# Substitutions in an antibody Fv against a DUF1540 protein

The target was a DUF1540 domain-containing protein from an Acholeplasmataceae bacterium.

Target sequence: MPRLKCGVDTCTYWHEQYCVRDGILVKGETALSEAETKCSSYRFGDRKATDRSYKFEIGKIGDPKFLDVNCEAVYCVYNKRRICHAEDIKIDGSRARRSSETFCSSFDLKKSSV

Starting Fv, numbered sequentially along each chain: VH: QVQLVQSGAEVKKPGSSVKVSCKASGGTSRHKSIHWVRQAPGQGLEWMGEIYPSVDDADYNQRFKGRVTITADESTSTAYMELSSLRSEDTAVYYCARSEILPDMGLRFIWGQGTLVTVSS VL: DIVMTQTPLSLSVTPGQPASISCRSSQSLDRGDGYTQVHWYLQKPGQSPQLLIYEVSNRASGVPDRFSGSGSGTDFTLKISRVEAEDVGVYYCMQSLLGPWTFGQGTKLEIK

Predicted structure:
């Protein structure tokens, strides 16, 4: 379960650099760069919300810094079986008004062959 | 220990819609995706799409774009697939499947029993 | 779409004899990390498909060791070292690297 920092402050689930969802889905199945990824779990809103399944104590596995990251970007080095295995990731796209303006800035292209 | 139980067989007319349910029992992983796969009589398997219920987000096979809607209700552990504007070519058995990663067993796909949808012209 | 092509489409085998099924993809499925997303399913008569082999060579829980998988790149093989009566059904390869997820046409295994 990665530690997630989110810079998308226009998302209704954004709270002080954390995502208060139980998990997210990163899209970009053919992505070869971070710009070709997006957080499809983004929801625009100036009103902040919390998922009902957000149940944890600070410093435990349910800590708001950590959440499940499902990922379709299969060419990323951290992607295994469509799950992100990075220790730390960042989702960016400040002032985004839609999910297509967000991206995973931790995306790192797997170099299989040249 | 996970079991997927689908709704019963349906007979539909061309141009109508069908909504097939898939109820899951057992399993606790939030990483689970639910897939829909169909099999026309005497033919192979065709993936229709998937949903990630924990984030309420779905992906579709582009072949079905605009006709298929996949949803989930976590409170009842039930996924749904709705196929609209039915044609005779949509006659098939429709399966749901759930992917799981188990610590000592690796990747596992668990299939429902299938739902026969017959579209008669 | 990635096309998965199986050969043969039908196989008739004497009990106790080996069987081999080939699956070829229209493009390389290698990721460079050893987690090649090619899987094998068996659909027994009147049943839903069941997973036999995941990620090329890993047997699913409860699958007998007479089943084995191998391959890389575009070429993948399922082998049954000694066919038994309970092995009858249709075998499918499948790729889950890129959507849409695609299956081979199926190989029907029968006992002579």
């Amino acid at each position: 379960m990665p530690r997630l920092k989110c810079g998308v402050d226009t998302c209704t689930y954004w709270h002080e650099q954390y995502c208060v969802r139980d998990g997210i889905l990163v899209k970009g199945e053919t992505a070869l760069s971070e710009a070709e990824t997006k957080c499809s779990s983004y929801r625009f809103g100036d009103r902040k919300a919390t998922d009902r399944s957000y149940k944890f104590e600070i410093g435990k596995i349910g800590d708001p810094k950590f959440l499940d990251v499902n990922c379709e970007a299969v060419y990323c080095v951290y992607n295994k079986r469509r799950i992100c295995h990075a220790e730390d990731i960042k989702i960016d796209g400040s002032r985004a008004r839609r999910s297509s303006e967000t991206f995973c800035s931790s995306f790192d292209l797997k170099k299989s062959s040249v | 220990q996970v079991q997927l139980v689908q709704s019963g067989a349906e007979v539909k007319k061309p141009g109508s819609s069908v909504k097939v349910s898939c109820k899951a029992s057992g399993g606790t992983s939030r990483h689970k995706s639910i897939h829909w796969v169909r099999q026309a009589p005497g033919q192979g398997l065709e993936w229709m799409g998937e949903i990630y219920p924990s984030v309420d987000d779905a992906d579709y096979n582009q072949r079905f774009k605009g006709r298929v809607t996949i949803t989930a209700d976590e409170s009842t552990s039930t996924a749904y697939m709705e196929l609209s504007s039915l044609r005779s070519e949509d006659t098939a058995v429709y399966y749901c499947a759930r992917s799981e990663i188990l610590p000592d067993m690796g990747l596992r796909f668990i299939w429902g029993q299938g739902t026969l949808v017959t579209v008669s012209s | 779409d990635i096309v998965m092509t199986q050969t043969p489409l039908s196989l008739s085998v004497t009990p106790g004899q080996p069987a081999s099924i080939s699956c070829r993809s229209s493009q390389s499925l290698d990721r460079g990390d050893g987690y090649t997303q090619v899987h094998w399913y068996l659909q027994k008569p009147g049943q839903s498909p069941q997973l036999l082999i995941y990620e090329v060579s890993n047997r699913a829980s409860g699958v007998p060791d007479r089943f084995s998988g191998s391959g890389s790149g575009t070429d993948f093989t399922l082998k049954i070292s000694r066919v038994e009566a309970e092995d009858v059904g249709v075998y499918y390869c499948m790729q889950s690297l890129l959507g849409p997820w695609t299956f081979g046409q199926g190989t029907k295994l029968e006992i002579k």

All structures and outcomes came from comparing computed models of the interface, and none was measured.

## Light-chain CDR3 and heavy-chain CDR2

The interaction made by the light-chain S96F/L98F variant was predicted to lose strength against the starting design. Ser96 had only grazed target Arg82, while Leu98 had rested against target Glu29 and Tyr75. The variant could not be placed reliably on the target, so neither phenylalanine could be singled out. The start remained the running best.

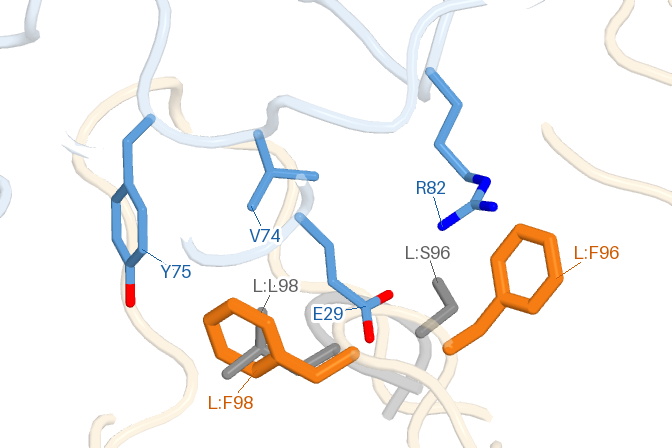
Light-chain S96F/L98F, with old side chains in gray, new ones in orange, and target Glu29, Val74, Tyr75 and Arg82 in blue. These views use one predicted model apiece and draw its polar contacts as dashes; the text counts only contacts that most of the models share.

Following heavy-chain V55Y, the target was expected to be bound better than by the running best. Valine had scarcely reached target Ile24, Leu25 and Ser41. Tyrosine lay against the target strand residues Gly23, Ile24, Leu25 and Asn70, and hydrogen-bonded to the Ile24 backbone and to Asn70. Nearby, heavy-chain Arg30 and His31 gained contacts, although Tyr52 lost its packing against target Asn70. A larger ring with a polar tip apparently filled space that valine left open. V55Y was carried forward.

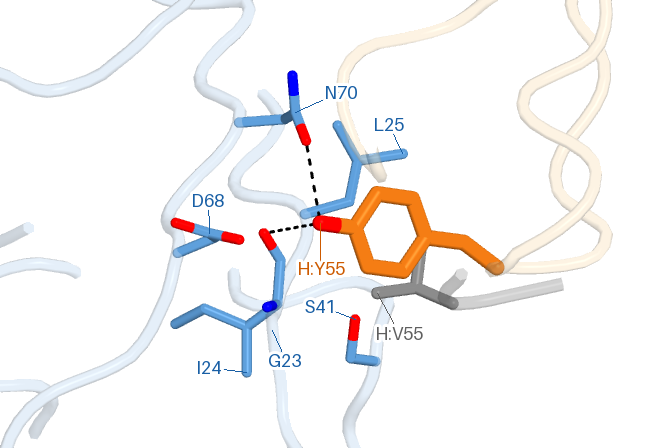
Heavy-chain V55Y beside target Gly23, Ile24, Leu25 and Asn70.

Judged against the new running best, the light-chain L98W variant's predicted hold on the target was far looser. Leucine had packed against target Glu29, and with tryptophan no dependable binding pose emerged. The indole may have been too bulky for this site.

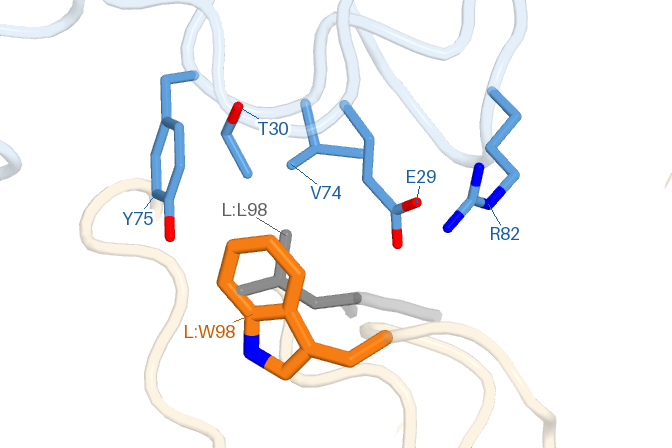
Light-chain L98W near target Glu29, Thr30 and Tyr75.

The light-chain L98R variant was predicted to bind less avidly than the running best. A positive charge might have seemed a natural partner for target Glu29, which leucine had touched, but the modelled complex was too uncertain to show any such pairing.

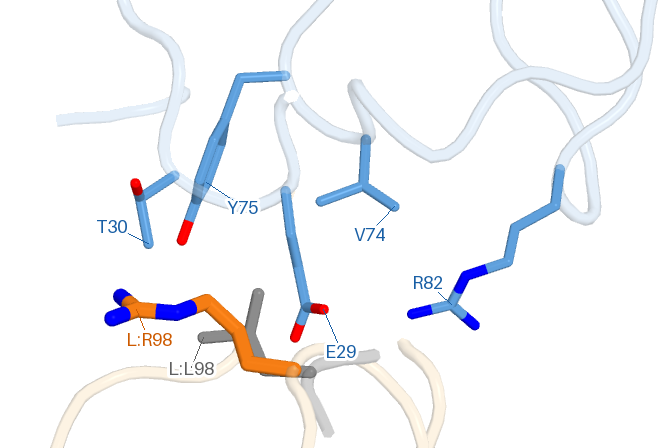
Light-chain L98R with target Glu29, Tyr75 and Arg82.

For the variant combining heavy-chain Y55R with light-chain L98I, the computed affinity declined sharply. It gave up the tyrosine that had packed and hydrogen-bonded at target Ile24 and Asn70, and it reshaped the side chain beside target Glu29. Losing the ring was a plausible cause, but there was no trustworthy pose, and neither substitution was tested alone.

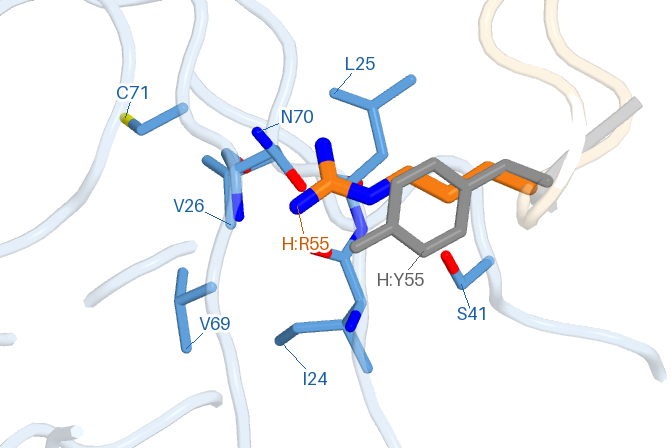
Heavy-chain Y55R, with the variant laid onto the earlier design's pose, near target Ile24, Leu25 and Asn70.

Introducing light-chain L98K gave looser predicted binding. Lysine kept leucine's contact with target Glu29 and also reached Tyr75, but formed no salt bridge. The heavy chain gained contacts too, so the contacts did not explain the decline. Together with the arginine result, it suggested that a nearby glutamate was not enough to make this a good site for a positive charge. Leu98 stayed.

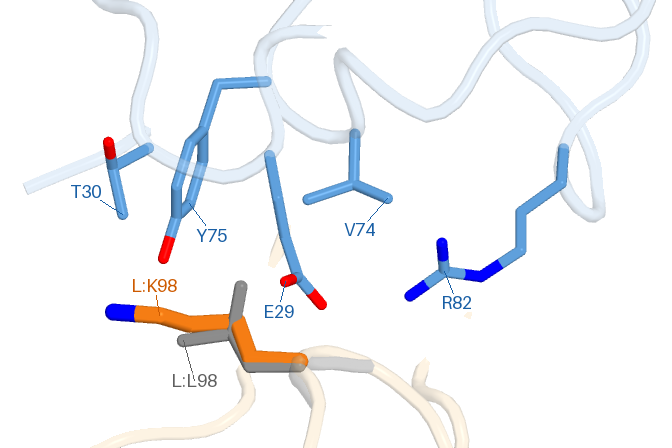
Light-chain L98K beside target Glu29, Val74 and Tyr75.

## The CDR1 loops and light-chain CDR2

The modelled interaction of the heavy-chain H31I variant lost strength against the running best. Histidine had packed against target Asp68, Asn70 and Ile83 and hydrogen-bonded to Asn70. Isoleucine kept only the packing with Asp68 and Asn70. Heavy-chain Tyr55 also lost its contacts with target Asn70, and heavy-chain Arg30 its packing with Asp68. The polar imidazole therefore seemed to help organize its neighbours as well as bond to the target, and His31 was retained.

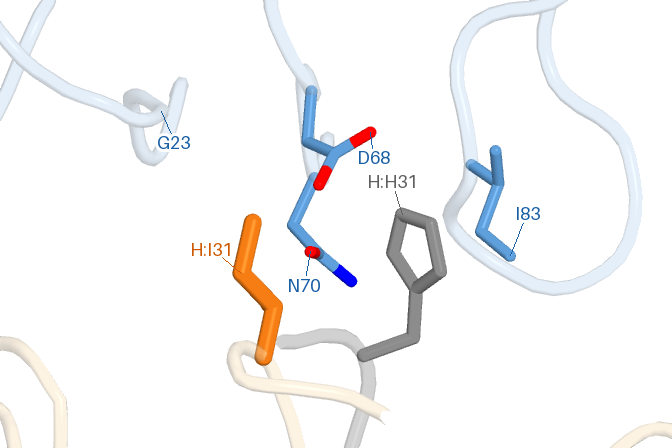
Heavy-chain H31I among target Gly23, Asp68, Asn70 and Ile83.

Following light-chain E55D, the target was predicted to be bound about as well as by the running best. Glutamate had both packed against target Arg81 and formed a salt bridge with it. The shorter aspartate kept only the salt bridge, while heavy-chain Met105 picked up contact with target Lys80. In this background, keeping the charge appeared sufficient, but the substitution was not carried forward.

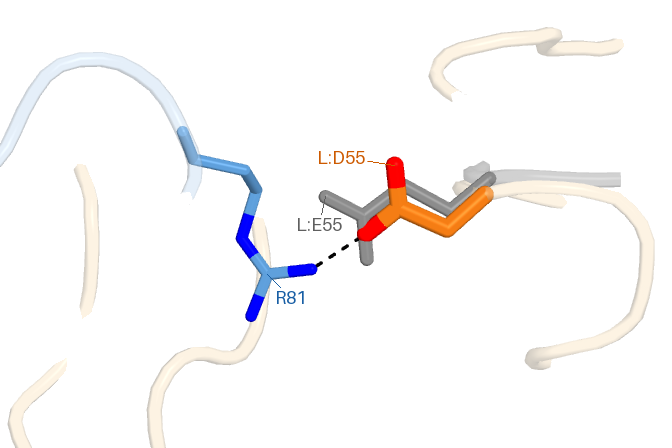
Light-chain E55D next to target Arg81.

Judged against the running best, the light-chain R31L variant's computed hold was far firmer. Arginine had hydrogen-bonded to the backbone of target Val74 and Asn79, but it had also placed a positive charge against target Lys110. Leucine gave up those bonds and settled against target Val74 and Tyr75, and heavy-chain Asp57 gained packing with target Lys27. Relief of charge repulsion, together with nonpolar contact, probably outweighed the lost hydrogen bonds. R31L joined heavy-chain V55Y in the running best.

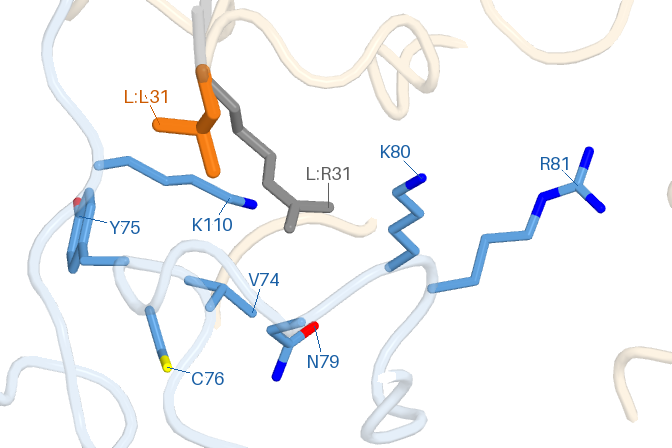
Light-chain R31L with target Val74, Tyr75, Asn79 and Lys110.

The light-chain L31W variant was expected to bind about as well as this running best. Tryptophan kept the contact with target Tyr75 and exchanged Val74 for Lys110 and Ser112. Elsewhere, heavy-chain His31 and Leu107 gained contacts, while Asp57 lost its hydrogen bond to target Ser40. The similar showing of such differently sized residues suggested that being uncharged and hydrophobic mattered more here than exact shape. Leucine was kept.

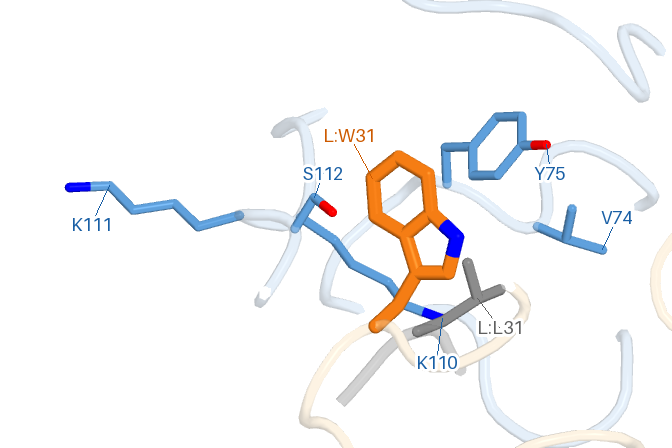
Light-chain L31W near target Val74, Tyr75, Lys110 and Ser112.

## Heavy-chain CDR2 and CDR3

For the heavy-chain Y55I variant, the predicted affinity declined. Isoleucine touched only target Leu25, losing tyrosine's packing with Gly23, Ile24 and Asn70 along with its hydrogen bonds. Heavy-chain His31 and Asp57 also lost packing. Like the original valine, a branched aliphatic side chain seemed to lack the reach and the hydroxyl needed to engage these strands, and Tyr55 stayed.

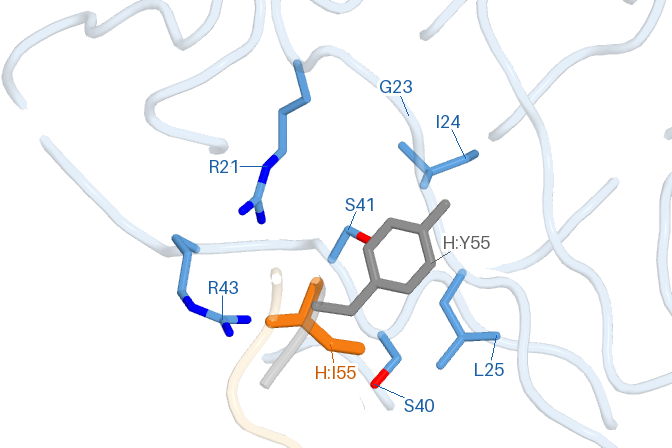
Heavy-chain Y55I beside target Gly23, Ile24, Leu25 and Ser41.

Introducing heavy-chain M105D/L107Y gave tighter predicted binding. Both positions faced target Arg81. Asp105 preserved the backbone hydrogen bond that methionine had made to it and added a salt bridge, while Tyr107 packed against the arginine that leucine had only brushed. Meanwhile, heavy-chain His31 traded packing with target Asn70 for contact with Asp22, and light-chain Leu31 lost contact with target Val74. An acid and an aromatic ring both suit arginine's flat, charged end, but their contributions were not separated. The pair was carried forward.

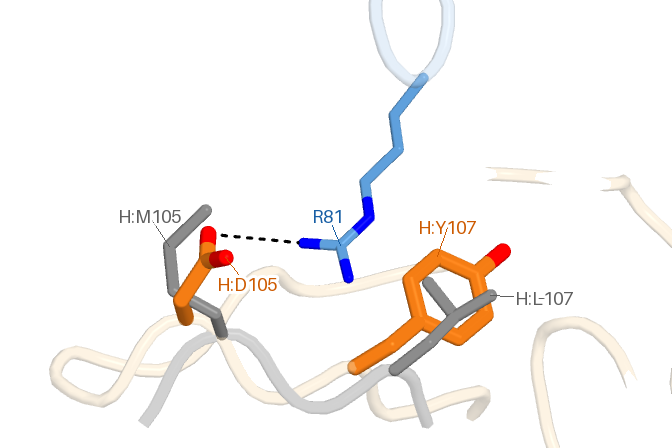
Heavy-chain M105D/L107Y around target Arg81.

## Charged positions in the CDR1 loops and light-chain CDR2

The variant pairing heavy-chain R30A with light-chain D30L was predicted to lose a great deal of strength against the running best. Arg30 had packed against target Asp22 and formed a salt bridge with it, whereas alanine made no lasting contact. Neighbouring His31 also lost its hydrogen bond to Asp22.

On the light chain, Asp30 had had no steady partner on the target, and leucine merely skimmed target Ser113, while adjacent Leu31 lost packing with target Lys110. New hydrogen bonds elsewhere did not compensate. Disruption around Asp22 was the most visible explanation, though the light-chain substitution could have contributed. Neither was kept.

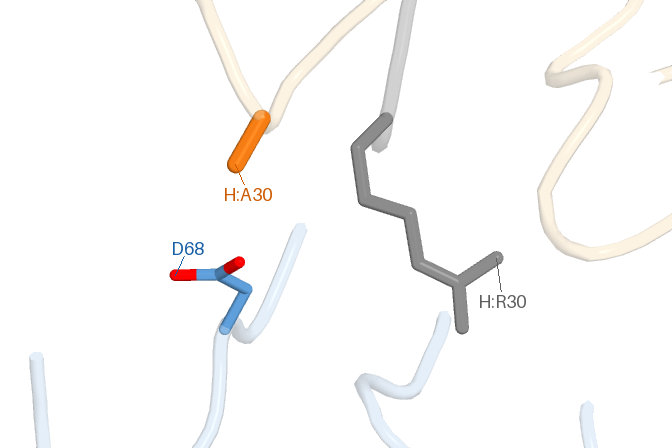
Heavy-chain R30A, with the old binder laid onto the new pose, near target Asp68.

Following light-chain E55D, now made alongside heavy-chain Asp105 and Tyr107, the target was expected to be bound worse than by the running best. Aspartate formed a salt bridge with target Arg81 just as glutamate had, but heavy-chain Asp105 lost its own bridge to that arginine. Heavy-chain His31 also let go of target Asp22, although it and Arg30 gained contacts with target Asn70 and Asp68, respectively. A substitution that had earlier been neutral may have become costly once the acids had to share Arg81. Glu55 was retained.

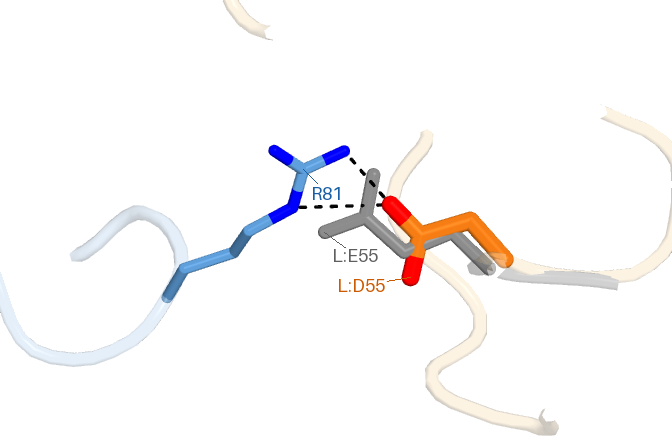
Light-chain E55D shown with target Arg81.

## The whole interface

The best design overall carried heavy-chain V55Y/M105D/L107Y and light-chain R31L. It was predicted to bind far better than the start, with a confidently modelled interface.

Final sequence: VH: QVQLVQSGAEVKKPGSSVKVSCKASGGTSRHKSIHWVRQAPGQGLEWMGEIYPSYDDADYNQRFKGRVTITADESTSTAYMELSSLRSEDTAVYYCARSEILPDDGYRFIWGQGTLVTVSS VL: DIVMTQTPLSLSVTPGQPASISCRSSQSLDLGDGYTQVHWYLQKPGQSPQLLIYEVSNRASGVPDRFSGSGSGTDFTLKISRVEAEDVGVYYCMQSLLGPWTFGQGTKLEIK

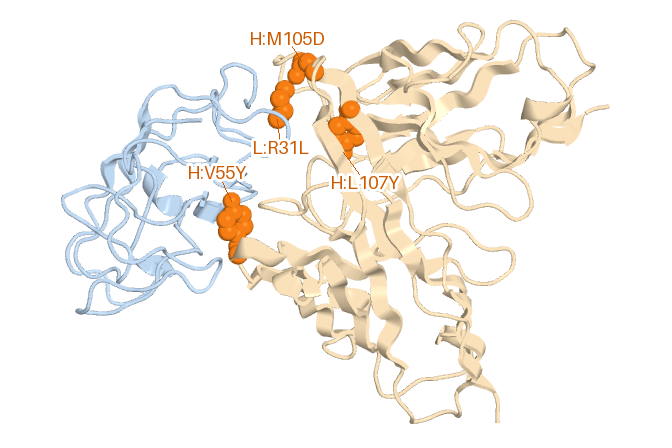
The final complex, with the target in pale blue, the binder in pale orange and side chains that differ from the start as orange spheres.

Along the target strands bearing Gly23 to Leu25 and Asn70, the predictions favored a tyrosine at heavy-chain 55, able both to pack and to hydrogen-bond. Beside it they favored the polar heavy-chain His31 and, less certainly, Arg30 opposite target Asp22. Around target Arg81 they preferred acids and an aromatic ring: heavy-chain Asp105 and Tyr107 as a pair, with the longer glutamate at light-chain 55. Near target Tyr75 and Lys110, they favored an uncharged, hydrophobic residue at light-chain 31, with leucine and tryptophan doing about equally well.

The final model also kept salt bridges from heavy-chain Asp57 and Asp59 to target Lys27, and from light-chain Asp33 to target Lys110, although no variant tested them.

The predictions argued against arginine at light-chain 31, branched aliphatic residues at heavy-chain 31 or 55, a shorter acid at light-chain 55 once Arg81 was shared, and bulky aromatic or positively charged replacements for light-chain Leu98.